# An antibody against the helical face of a PCYCGC motif protein

A lone histidine sat among the aromatic, aliphatic and charged side chains of a mostly helical site on the target, a PCYCGC motif-containing (lipo)protein from Chloroflexota, possibly represented by just one domain. The binder was an antibody Fv. Every structure here was modelled, and every gain, loss or tie was estimated by computation rather than measured.

Target sequence: MPAEVQAAGARTQEAYRFAVANRAAAEQVPCYCGCVGLGHVSSYDCYVSEAQADGTLVFDFHAVNCTVCVDITQDQMWLLDGGTSPELIRAYMERHYAAFGPPTPLTAGAAGEMPAMSEH

Starting antibody: VH: EVQLQQSGVELVRAGSSVKMSCKASGYTFTSYKVNWVKQRPGQGLEWIGYNLPLNGYTTYNEKFKGKTTLTVDKSSNTAYMQLRSLTSEDSAVYFCARGDDDSPSLVFAYWGQGTTLTVSS VL: DIQMTQIPSSLSASLGDRVSISCRASQDISKFLNWYQQKPDGTIKLLIYFANRLQSGVPSRFSGSGSGTDYSLTISNLEQEDIATYFCQQDAGDPVTFGGGTKLEIK

Folding the sequences together gives this model.
Amino acid sequence: MPAEVQAAGARTQEAYRFAVANRAAAEQVPCYCGCVGLGHVSSYDCYVSEAQADGTLVFDFHAVNCTVCVDITQDQMWLLDGGTSPELIRAYMERHYAAFGPPTPLTAGAAGEMPAMSEH
Amino acid sequence: EVQLQQSGVELVRAGSSVKMSCKASGYTFTSYKVNWVKQRPGQGLEWIGYNLPLNGYTTYNEKFKGKTTLTVDKSSNTAYMQLRSLTSEDSAVYFCARGDDDSPSLVFAYWGQGTTLTVSS
Amino acid sequence: DIQMTQIPSSLSASLGDRVSISCRASQDISKFLNWYQQKPDGTIKLLIYFANRLQSGVPSRFSGSGSGTDYSLTISNLEQEDIATYFCQQDAGDPVTFGGGTKLEIK
């Protein structure tokens, strides 16, 4: 783990470890922190900006100072532990986090594109 | 130590309005929803809605739209609830409440002490 | 709205007893069910969230269980401080809703 992540609190470090180990799961969940404007498409992008061909990860340090990002990932972890389906997890995230900002679109998009419309 | 300190007892006439407060301390006020809950004797608890101080986002239980207005003052770390066109059905204890870092934001980990409202004819 | 039905509405038990309070939802709430304690002075605290997760600082004699539409709160080894009214609450749907409460008294 990079020094920036190692300097963060336990909840943040745990969220980084989850995202690294569980990319597919993290990609199924939007983020609501305003990172759509950075080109993020899922919660995963708050933790990892690039997965290189040789398996090296380029970390995104957005989540180091983003309570919303970490709370979403922490919630996902205990929802998964409780057996909650991906569809119900996404419904939960919308219900609880939509107040913070627009969701990342969960579909492939170019960095810096306009935020997705509210239609799902 | 998260604290939600609510304003005192209100005795008001039917047809008027009242504005009650919830002053927050011990946490970053802008980062957490402030929820409001009504308790009438014998009717249990009803969720009214919340405001997110960060951006002013407000949502209401449909039952309370038109009756209530939720606002915040970020400079004083205070949330407000205004009730209008008061009737005896509005006589209740009103709570403000907040979620925790480790639980969902609509799971109320912290509660104010409540404000008792009595509406007289 | 998701209706929450609590049974019983009141309960009397002895110190040291084990008691259970039932909460039934009008539809599947997928463990999005929370329990609160309201003391006689009116103060409210969270006991359990997501059906069975104990809130920090809550004694382990409190436990929750259930799935689907049917949930319960169990208090083991009842103590004097447990005199209170207990409420369930769902956060699966909009609006969030509460049960009617269960008043617990100790003989």
């Amino acid at each position: 783990m990079p020094a920036e992540v190692q300097a963060a609190g336990a909840r943040t470090q745990e969220a980084y470890r989850f995202a690294v180990a569980n990319r597919a799961a993290a990609e199924q969940v939007p983020c609501y922190c305003g990172c759509v404007g950075l080109g993020h498409v899922s919660s995963y992008d708050c933790y990892v900006s690039e997965a290189q061909a040789d398996g090296t990860l380029v970390f995104d340090f957005h989540a180091v100072n983003c309570t919303v990002c970490v709370d979403i990932t922490q919630d996902q972890m205990w929802l998964l532990d409780g057996g909650t389906s991906p569809e119900l997890i996404r419904a939960y995230m919308e219900r609880h986090y939509a107040a913070f900002g627009p969701p990342t679109p969960l579909t492939a998009g170019a960095a810096g594109e306009m935020p997705a419309m509210s239609e799902h | 130590e998260v604290q939600l300190q609510q304003s005192g007892v209100e005795l008001v006439r039917a047809g008027s309005s009242v504005k009650m407060s919830c002053k927050a301390s011990g946490y970053t006020f802008t980062s957490y929803k402030v929820n409001w809950v009504k308790q009438r004797p014998g009717q249990g608890l009803e969720w009214i809605g919340y405001n997110l101080p960060l951006n002013g986002y407000t949502t209401y239980n449909e039952k309370f739209k038109g009756k209530t207005t939720l606002t915040v003052d970020k400079s004083s770390n205070t949330a407000y609830m205004q009730l209008r066109s008061l009737t005896s059905e509005d006589s209740a204890v009103y709570f403000c409440a907040r979620g925790d870092d480790d639980s969902p934001s609509l799971v109320f980990a912290y509660w104010g002490q409540g404000t008792t409202l009595t509406v007289s004819s | 709205d998701i209706q929450m039905t609590q049974i019983p509405s009141s309960l009397s038990a002895s110190l040291g007893d084990r008691v259970s309070i039932s909460c039934r939802a009008s539809q599947d709430i997928s463990k999005f069910l929370n329990w609160y304690q309201q003391k006689p002075d009116g103060t409210i605290k969270l006991l359990i969230y997501f059906a069975n997760r104990l809130q920090s600082g809550v004694p382990s004699r409190f436990s929750g269980s259930g799935s689907g539409t049917d949930y319960s709160l169990t208090i083991s080894n009842l103590e004097q401080e447990d005199i209170a009214t207990y409420f369930c609450q769902q956060d699966a749907g909009d609006p969030v809703t509460f049960g009617g409460g269960t008043k617990l008294e100790i003989k």

Residues are numbered sequentially along each chain, not by an antibody scheme. Each round edited the best design so far, called the parent.

## Around the target's His96, Trp78 and Arg95

Round 1 made heavy-chain L106F in CDR-H3, where the leucine rested against the target's His96. The variant ranked lower than the parent and could not be placed reliably on the target. A rigid aromatic ring may have fitted poorly where a branched aliphatic side chain had sat.

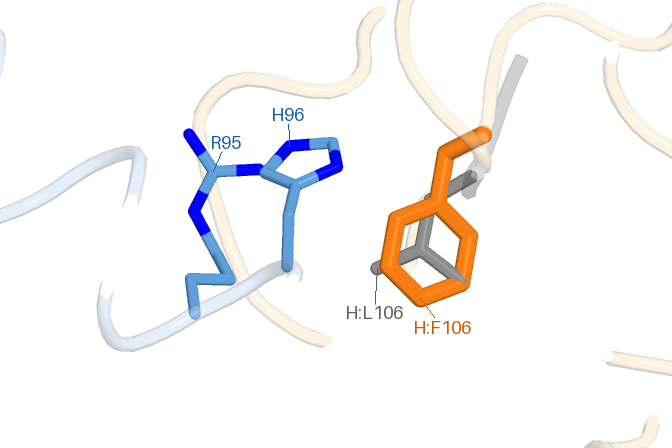
Heavy-chain L106F beside the target's Arg95 and His96, with the old side chain gray, the new one orange and target residues blue. In every panel, a dashed line is a polar contact in that particular model; the description keeps to bonds found in a majority of the models.

In round 2, light-chain R53K replaced a CDR-L2 arginine that lay against the target's Trp78, hydrogen-bonded to its backbone and formed a salt bridge with the target's Asp81. Predicted binding was greatly reduced, and no dependable pose emerged. Lysine kept the charge, so the loss may have come from arginine's flat guanidinium group, which is well suited to lying against an indole ring.

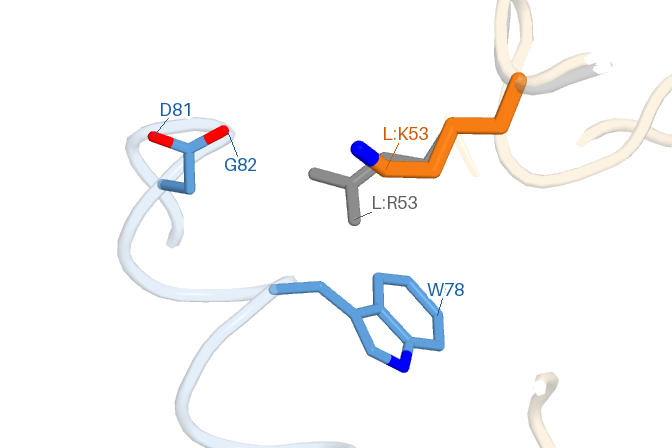
Light-chain R53K, laid onto the parent's pose, with the target's Trp78, Asp81 and Gly82.

Round 3 tried light-chain G93N, at a CDR-L3 glycine that only grazed the target's Arg95. This design ranked higher and became the parent. The asparagine touched Arg95 just as lightly, and light-chain Arg53 lost its hydrogen bond to Trp78, so the contacts did not explain the gain. Replacing glycine may have steadied the loop.

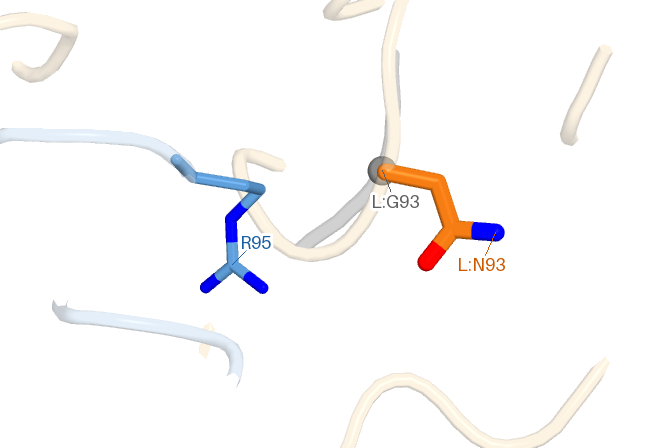
Light-chain G93N next to the target's Arg95.

## The patch around the target's Ala99 and Phe100

Round 4 combined heavy-chain L52A and N55L in CDR-H2. Leu52 had covered the target's Ala99 and Phe100, while Asn55 hydrogen-bonded to the Ala99 backbone. The pair was far inferior by the score and gave no trustworthy model of the complex. One edit removed hydrophobic surface and the other a hydrogen-bonding amide, and either could have loosened the hold on this patch.

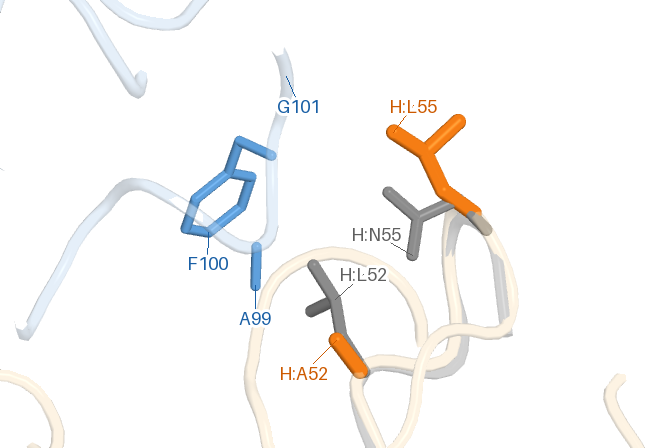
Heavy-chain L52A and N55L, laid onto the parent's pose, with the target's Ala99, Phe100 and Gly101.

Heavy-chain S31T, K33L and V107R came together in round 5. In CDR-H1, Ser31 had brushed the target's Phe100 and Lys33 had hydrogen-bonded to the backbone of its His96. Val107, in CDR-H3, had no consistent target contact. Predicted binding improved, and all three edits were carried forward.

The new residues made only glancing contacts: Thr31 with Phe100, Leu33 with Ala99, and Arg107 with the target's Trp78 and Tyr92. Elsewhere in the heavy chain, Tyr57 gained packing on the target's Ala98, Asp102 added packing and a backbone hydrogen bond with the target's Arg11, and Pro104 left Trp78 and Tyr92. The benefit may have come from this resettling of the loops, but no single edit could be credited.

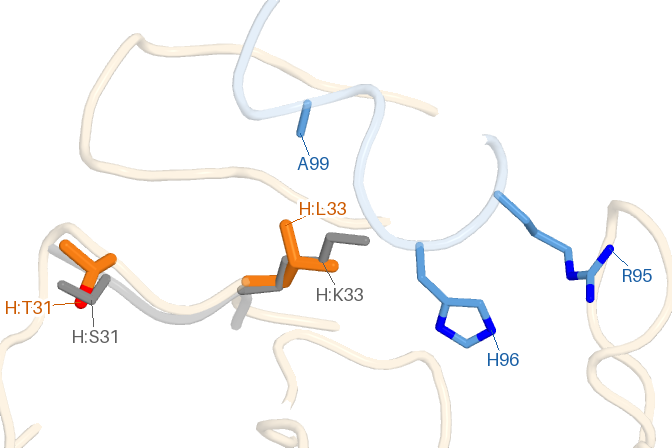
Heavy-chain K33L and S31T, with the target's Arg95, His96 and Ala99.

Round 6 joined heavy-chain Y57F with light-chain F50S and A92E. Tyr57 had lain over the target's Ala98 and Ala99, Phe50 over its Trp78, Leu79 and Gly82, and Ala92 had made a backbone hydrogen bond with its Arg95. The variant ranked far worse, with its position on the target uncertain. Losing the Phe50 ring from a hydrophobic surface was a plausible cause, though the missing hydroxyl or the added charge could also have contributed.

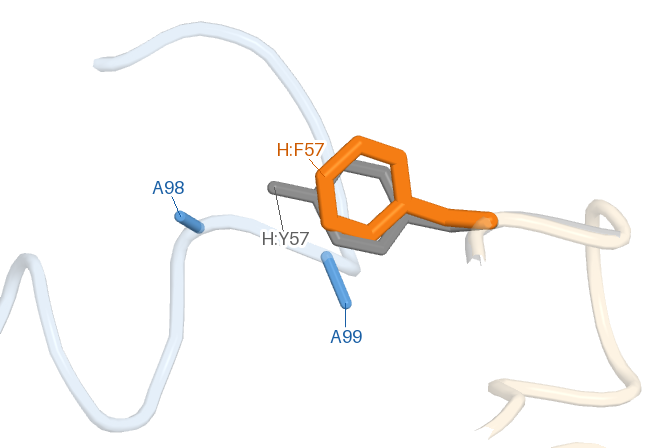
Heavy-chain Y57F, laid onto the parent's pose, with the target's Ala98 and Ala99.

## The CDR3 loops between the target's Arg11 and His96

Round 7 made heavy-chain S105A. The serine had hydrogen-bonded to the target's His96 in the starting design, but in this parent it simply packed there. Predicted binding was essentially unchanged, and the parent was kept. Alanine packed on His96 too, while heavy-chain Tyr50 lost its packing on the target's Ala99. The hydroxyl apparently added little at this stage.

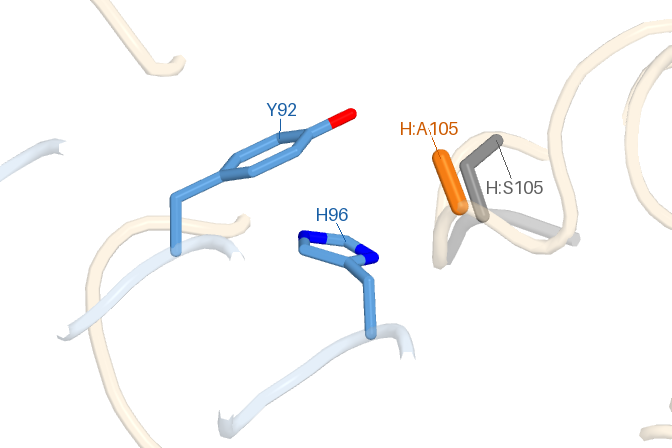
Heavy-chain S105A beside the target's Tyr92 and His96.

With heavy-chain L106Q, round 8 returned to the leucine that packed on the target's His96 and now also made a backbone hydrogen bond with it. The result was inferior by the score. Glutamine preserved both interactions, although heavy-chain Tyr50 again slipped off the target's Ala99. That slip had been harmless in round 7, so the contacts offered little explanation. Taken with L106F, the result suggested a preference for a moderately sized aliphatic side chain.

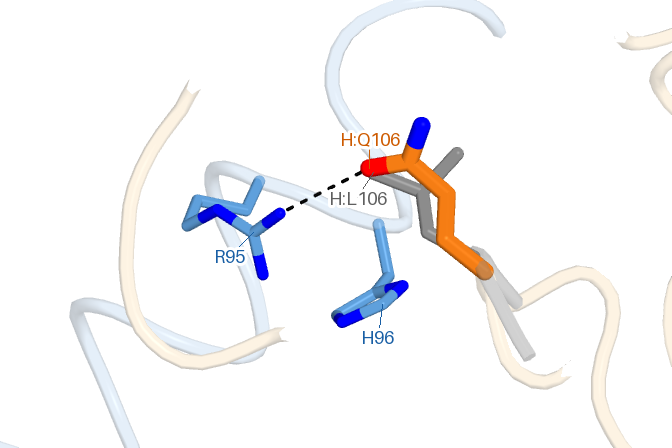
Heavy-chain L106Q beside the target's Arg95 and His96.

Round 9 combined heavy-chain L52I and D102E with light-chain D91S. Leu52 had packed on the target's Ala99 and Phe100. Asp102 had held the target's Arg11 through a salt bridge, packing and a backbone hydrogen bond, and Asp91 had made a backbone hydrogen bond with its Arg95. The design ranked far lower, and no pose could be trusted. Altered branching, a longer acid or a lost charge might each have disturbed the fit.

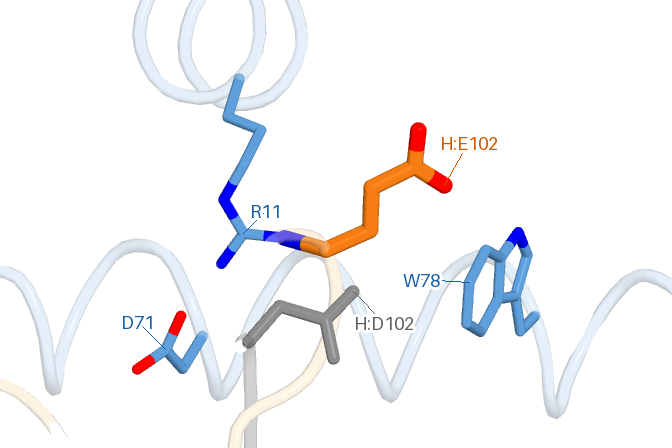
Heavy-chain D102E, with the target's Arg11, Asp71 and Trp78.

Round 10 paired heavy-chain S103D with light-chain V96L. Ser103 had hydrogen-bonded to the target's Asp75, whereas Val96 made no lasting contact with the target. The pair was superior by the score and formed the next parent.

Asp103 hydrogen-bonded to the target's Tyr92 and His96 and packed against His96 and Asp75, despite sharing the latter's charge. Leu96 still made no regular contact. Heavy-chain Ser105 and light-chain Asp91 gained hydrogen bonds to His96, while heavy-chain Asp102 lost its backbone bond to the target's Arg11. The richer network around the histidine probably outweighed the repulsion, though an indirect contribution from V96L could not be excluded.

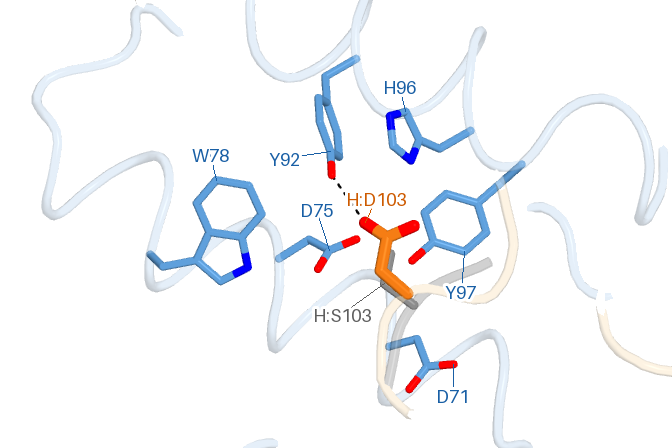
Heavy-chain S103D among the target's Asp71, Asp75, Trp78, Tyr92, His96 and Tyr97.

In round 11, heavy-chain D102R accompanied light-chain D91F. Asp102 had formed a salt bridge with the target's Arg11. Asp91 had a salt bridge and a backbone hydrogen bond with the target's Arg95, and both packed on and hydrogen-bonded to its His96. Predicted binding was sharply reduced, leaving no credible pose. Setting arginine against arginine and putting a nonpolar ring into a polar network were both likely costs.

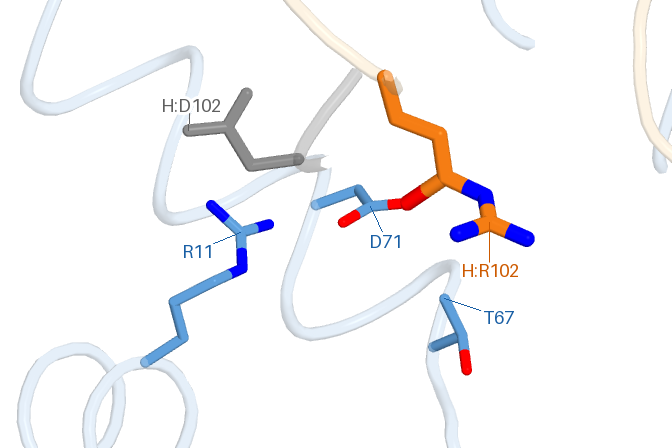
Heavy-chain D102R, with the target's Arg11, Thr67 and Asp71.

Round 12 changed that same light-chain aspartate, the partner of the target's Arg95 and His96, through D91E alone. The variant ranked better and replaced the parent. Glutamate retained the backbone hydrogen bond with Arg95 and the hydrogen bond to His96, but gave up the salt bridge and the packing. Its longer reach may have allowed a more relaxed bond to the histidine, although the contacts themselves showed no gain.

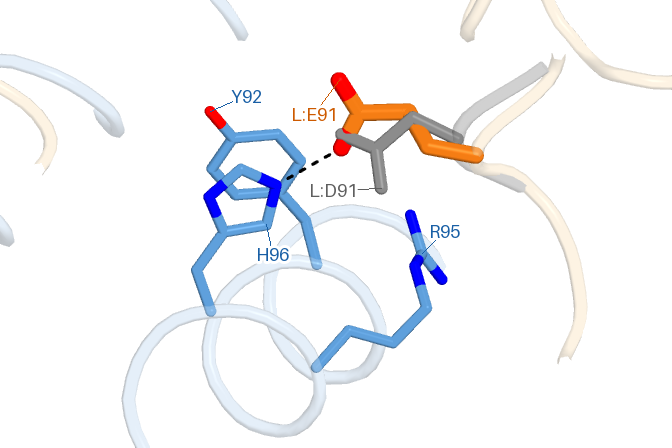
Light-chain D91E beside the target's Tyr92, Arg95 and His96.

## The target's Arg11 and the hydrophobic flanks

Round 13 introduced heavy-chain T31N, L52D and D102N. Thr31 had skimmed the target's Phe100, Leu52 had covered its Ala99 and Phe100, and Asp102 had packed and paired its charge with Arg11. The combination ranked much lower and yielded no reliable complex. Placing a charge on a nonpolar patch and neutralizing the partner of Arg11 were both plausible reasons.

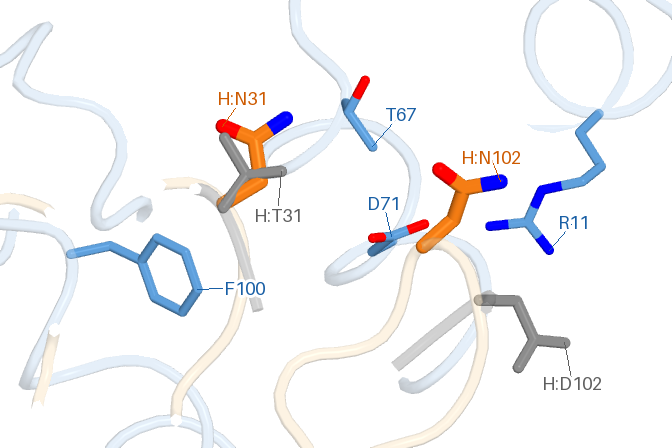
Heavy-chain D102N and T31N, laid onto the parent's pose, with the target's Arg11, Thr67, Asp71 and Phe100.

Heavy-chain Y50W and D102T were tried with light-chain R53F in round 14. Tyr50 had lightly touched the target's Arg95 and Ala99, Asp102 still held its Arg11, and Arg53 by now only packed on its Trp78. By the score this variant was far inferior, and its pose was unresolved. The acid facing Arg11 was again missing, but the bulkier tryptophan or the loss of the guanidinium beside Trp78 could equally have mattered.

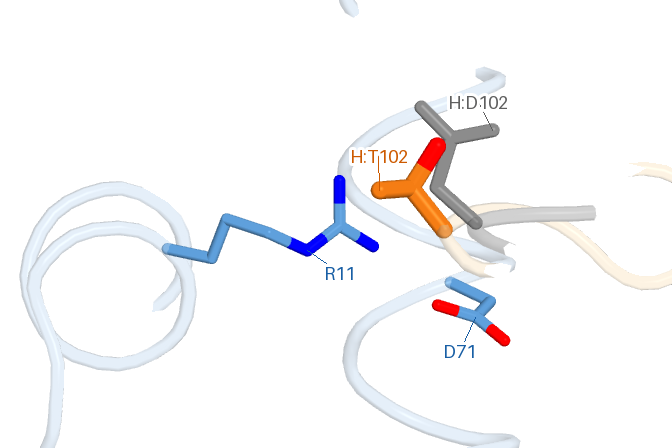
Heavy-chain D102T, laid onto the parent's pose, with the target's Arg11 and Asp71.

Round 15 combined heavy-chain Y57G with light-chain F32K. Tyr57 had rested on the target's Ala98 and Ala99, and Phe32, in CDR-L1, on its Leu79, Leu88 and Tyr92. The design ranked far worse and could not be positioned with confidence. Both edits removed aromatic cover from hydrophobic surface, and lysine also brought a charge there, which together probably accounted for the drop.

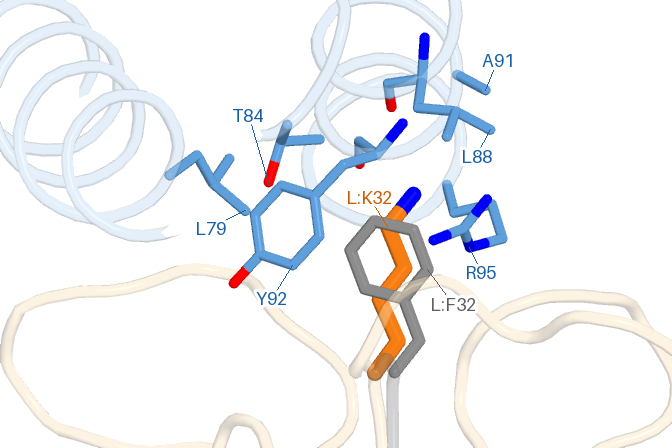
Light-chain F32K, laid onto the parent's pose, with the target's Leu79, Thr84, Leu88, Ala91, Tyr92 and Arg95.

## The whole interface

The best design came from round 12. It carried heavy-chain S31T, K33L, S103D and V107R with light-chain G93N, D91E and V96L. It ranked far higher than the starting antibody, and its interface was predicted with confidence.

Final antibody: VH: EVQLQQSGVELVRAGSSVKMSCKASGYTFTTYLVNWVKQRPGQGLEWIGYNLPLNGYTTYNEKFKGKTTLTVDKSSNTAYMQLRSLTSEDSAVYFCARGDDDDPSLRFAYWGQGTTLTVSS VL: DIQMTQIPSSLSASLGDRVSISCRASQDISKFLNWYQQKPDGTIKLLIYFANRLQSGVPSRFSGSGSGTDYSLTISNLEQEDIATYFCQQEANDPLTFGGGTKLEIK

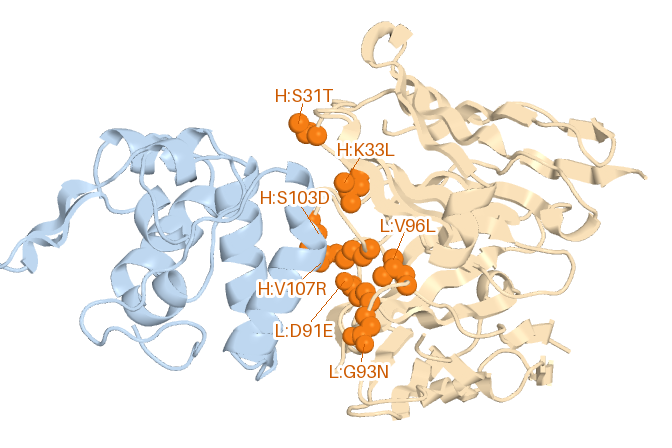
The final complex, with the target pale blue, the antibody pale orange and side chains that differ from the start as orange spheres.

The predictions favored a polar centre at the target's His96. Acids at heavy-chain 103 and light-chain 91 hydrogen-bonded to it, with glutamate preferred at 91. Heavy-chain 106 suited leucine better than phenylalanine or glutamine, and heavy-chain 105 accepted serine or alanine when tested. Light-chain 91 and 92 held the target's Arg95 through backbone hydrogen bonds, and asparagine was preferred to glycine at neighbouring 93.

Around that centre, the models favored hydrophobic cover: light-chain Phe32 and Phe50 over the target's Trp78, Leu79, Leu88 and Tyr92, and heavy-chain Leu52, Tyr57 and Pro104 over its stretch from Tyr97 to Phe100. Heavy-chain Asn55 bonded to the backbone of that stretch, heavy-chain Asp102 paired with the target's Arg11, and light-chain Arg53 lay against Trp78.

The predictions argued against lysine at light-chain 53, against shrinking or charging the hydrophobic cover, and against replacing heavy-chain Asp102. The last two cautions are less certain for any one position, because those residues were only ever changed alongside others.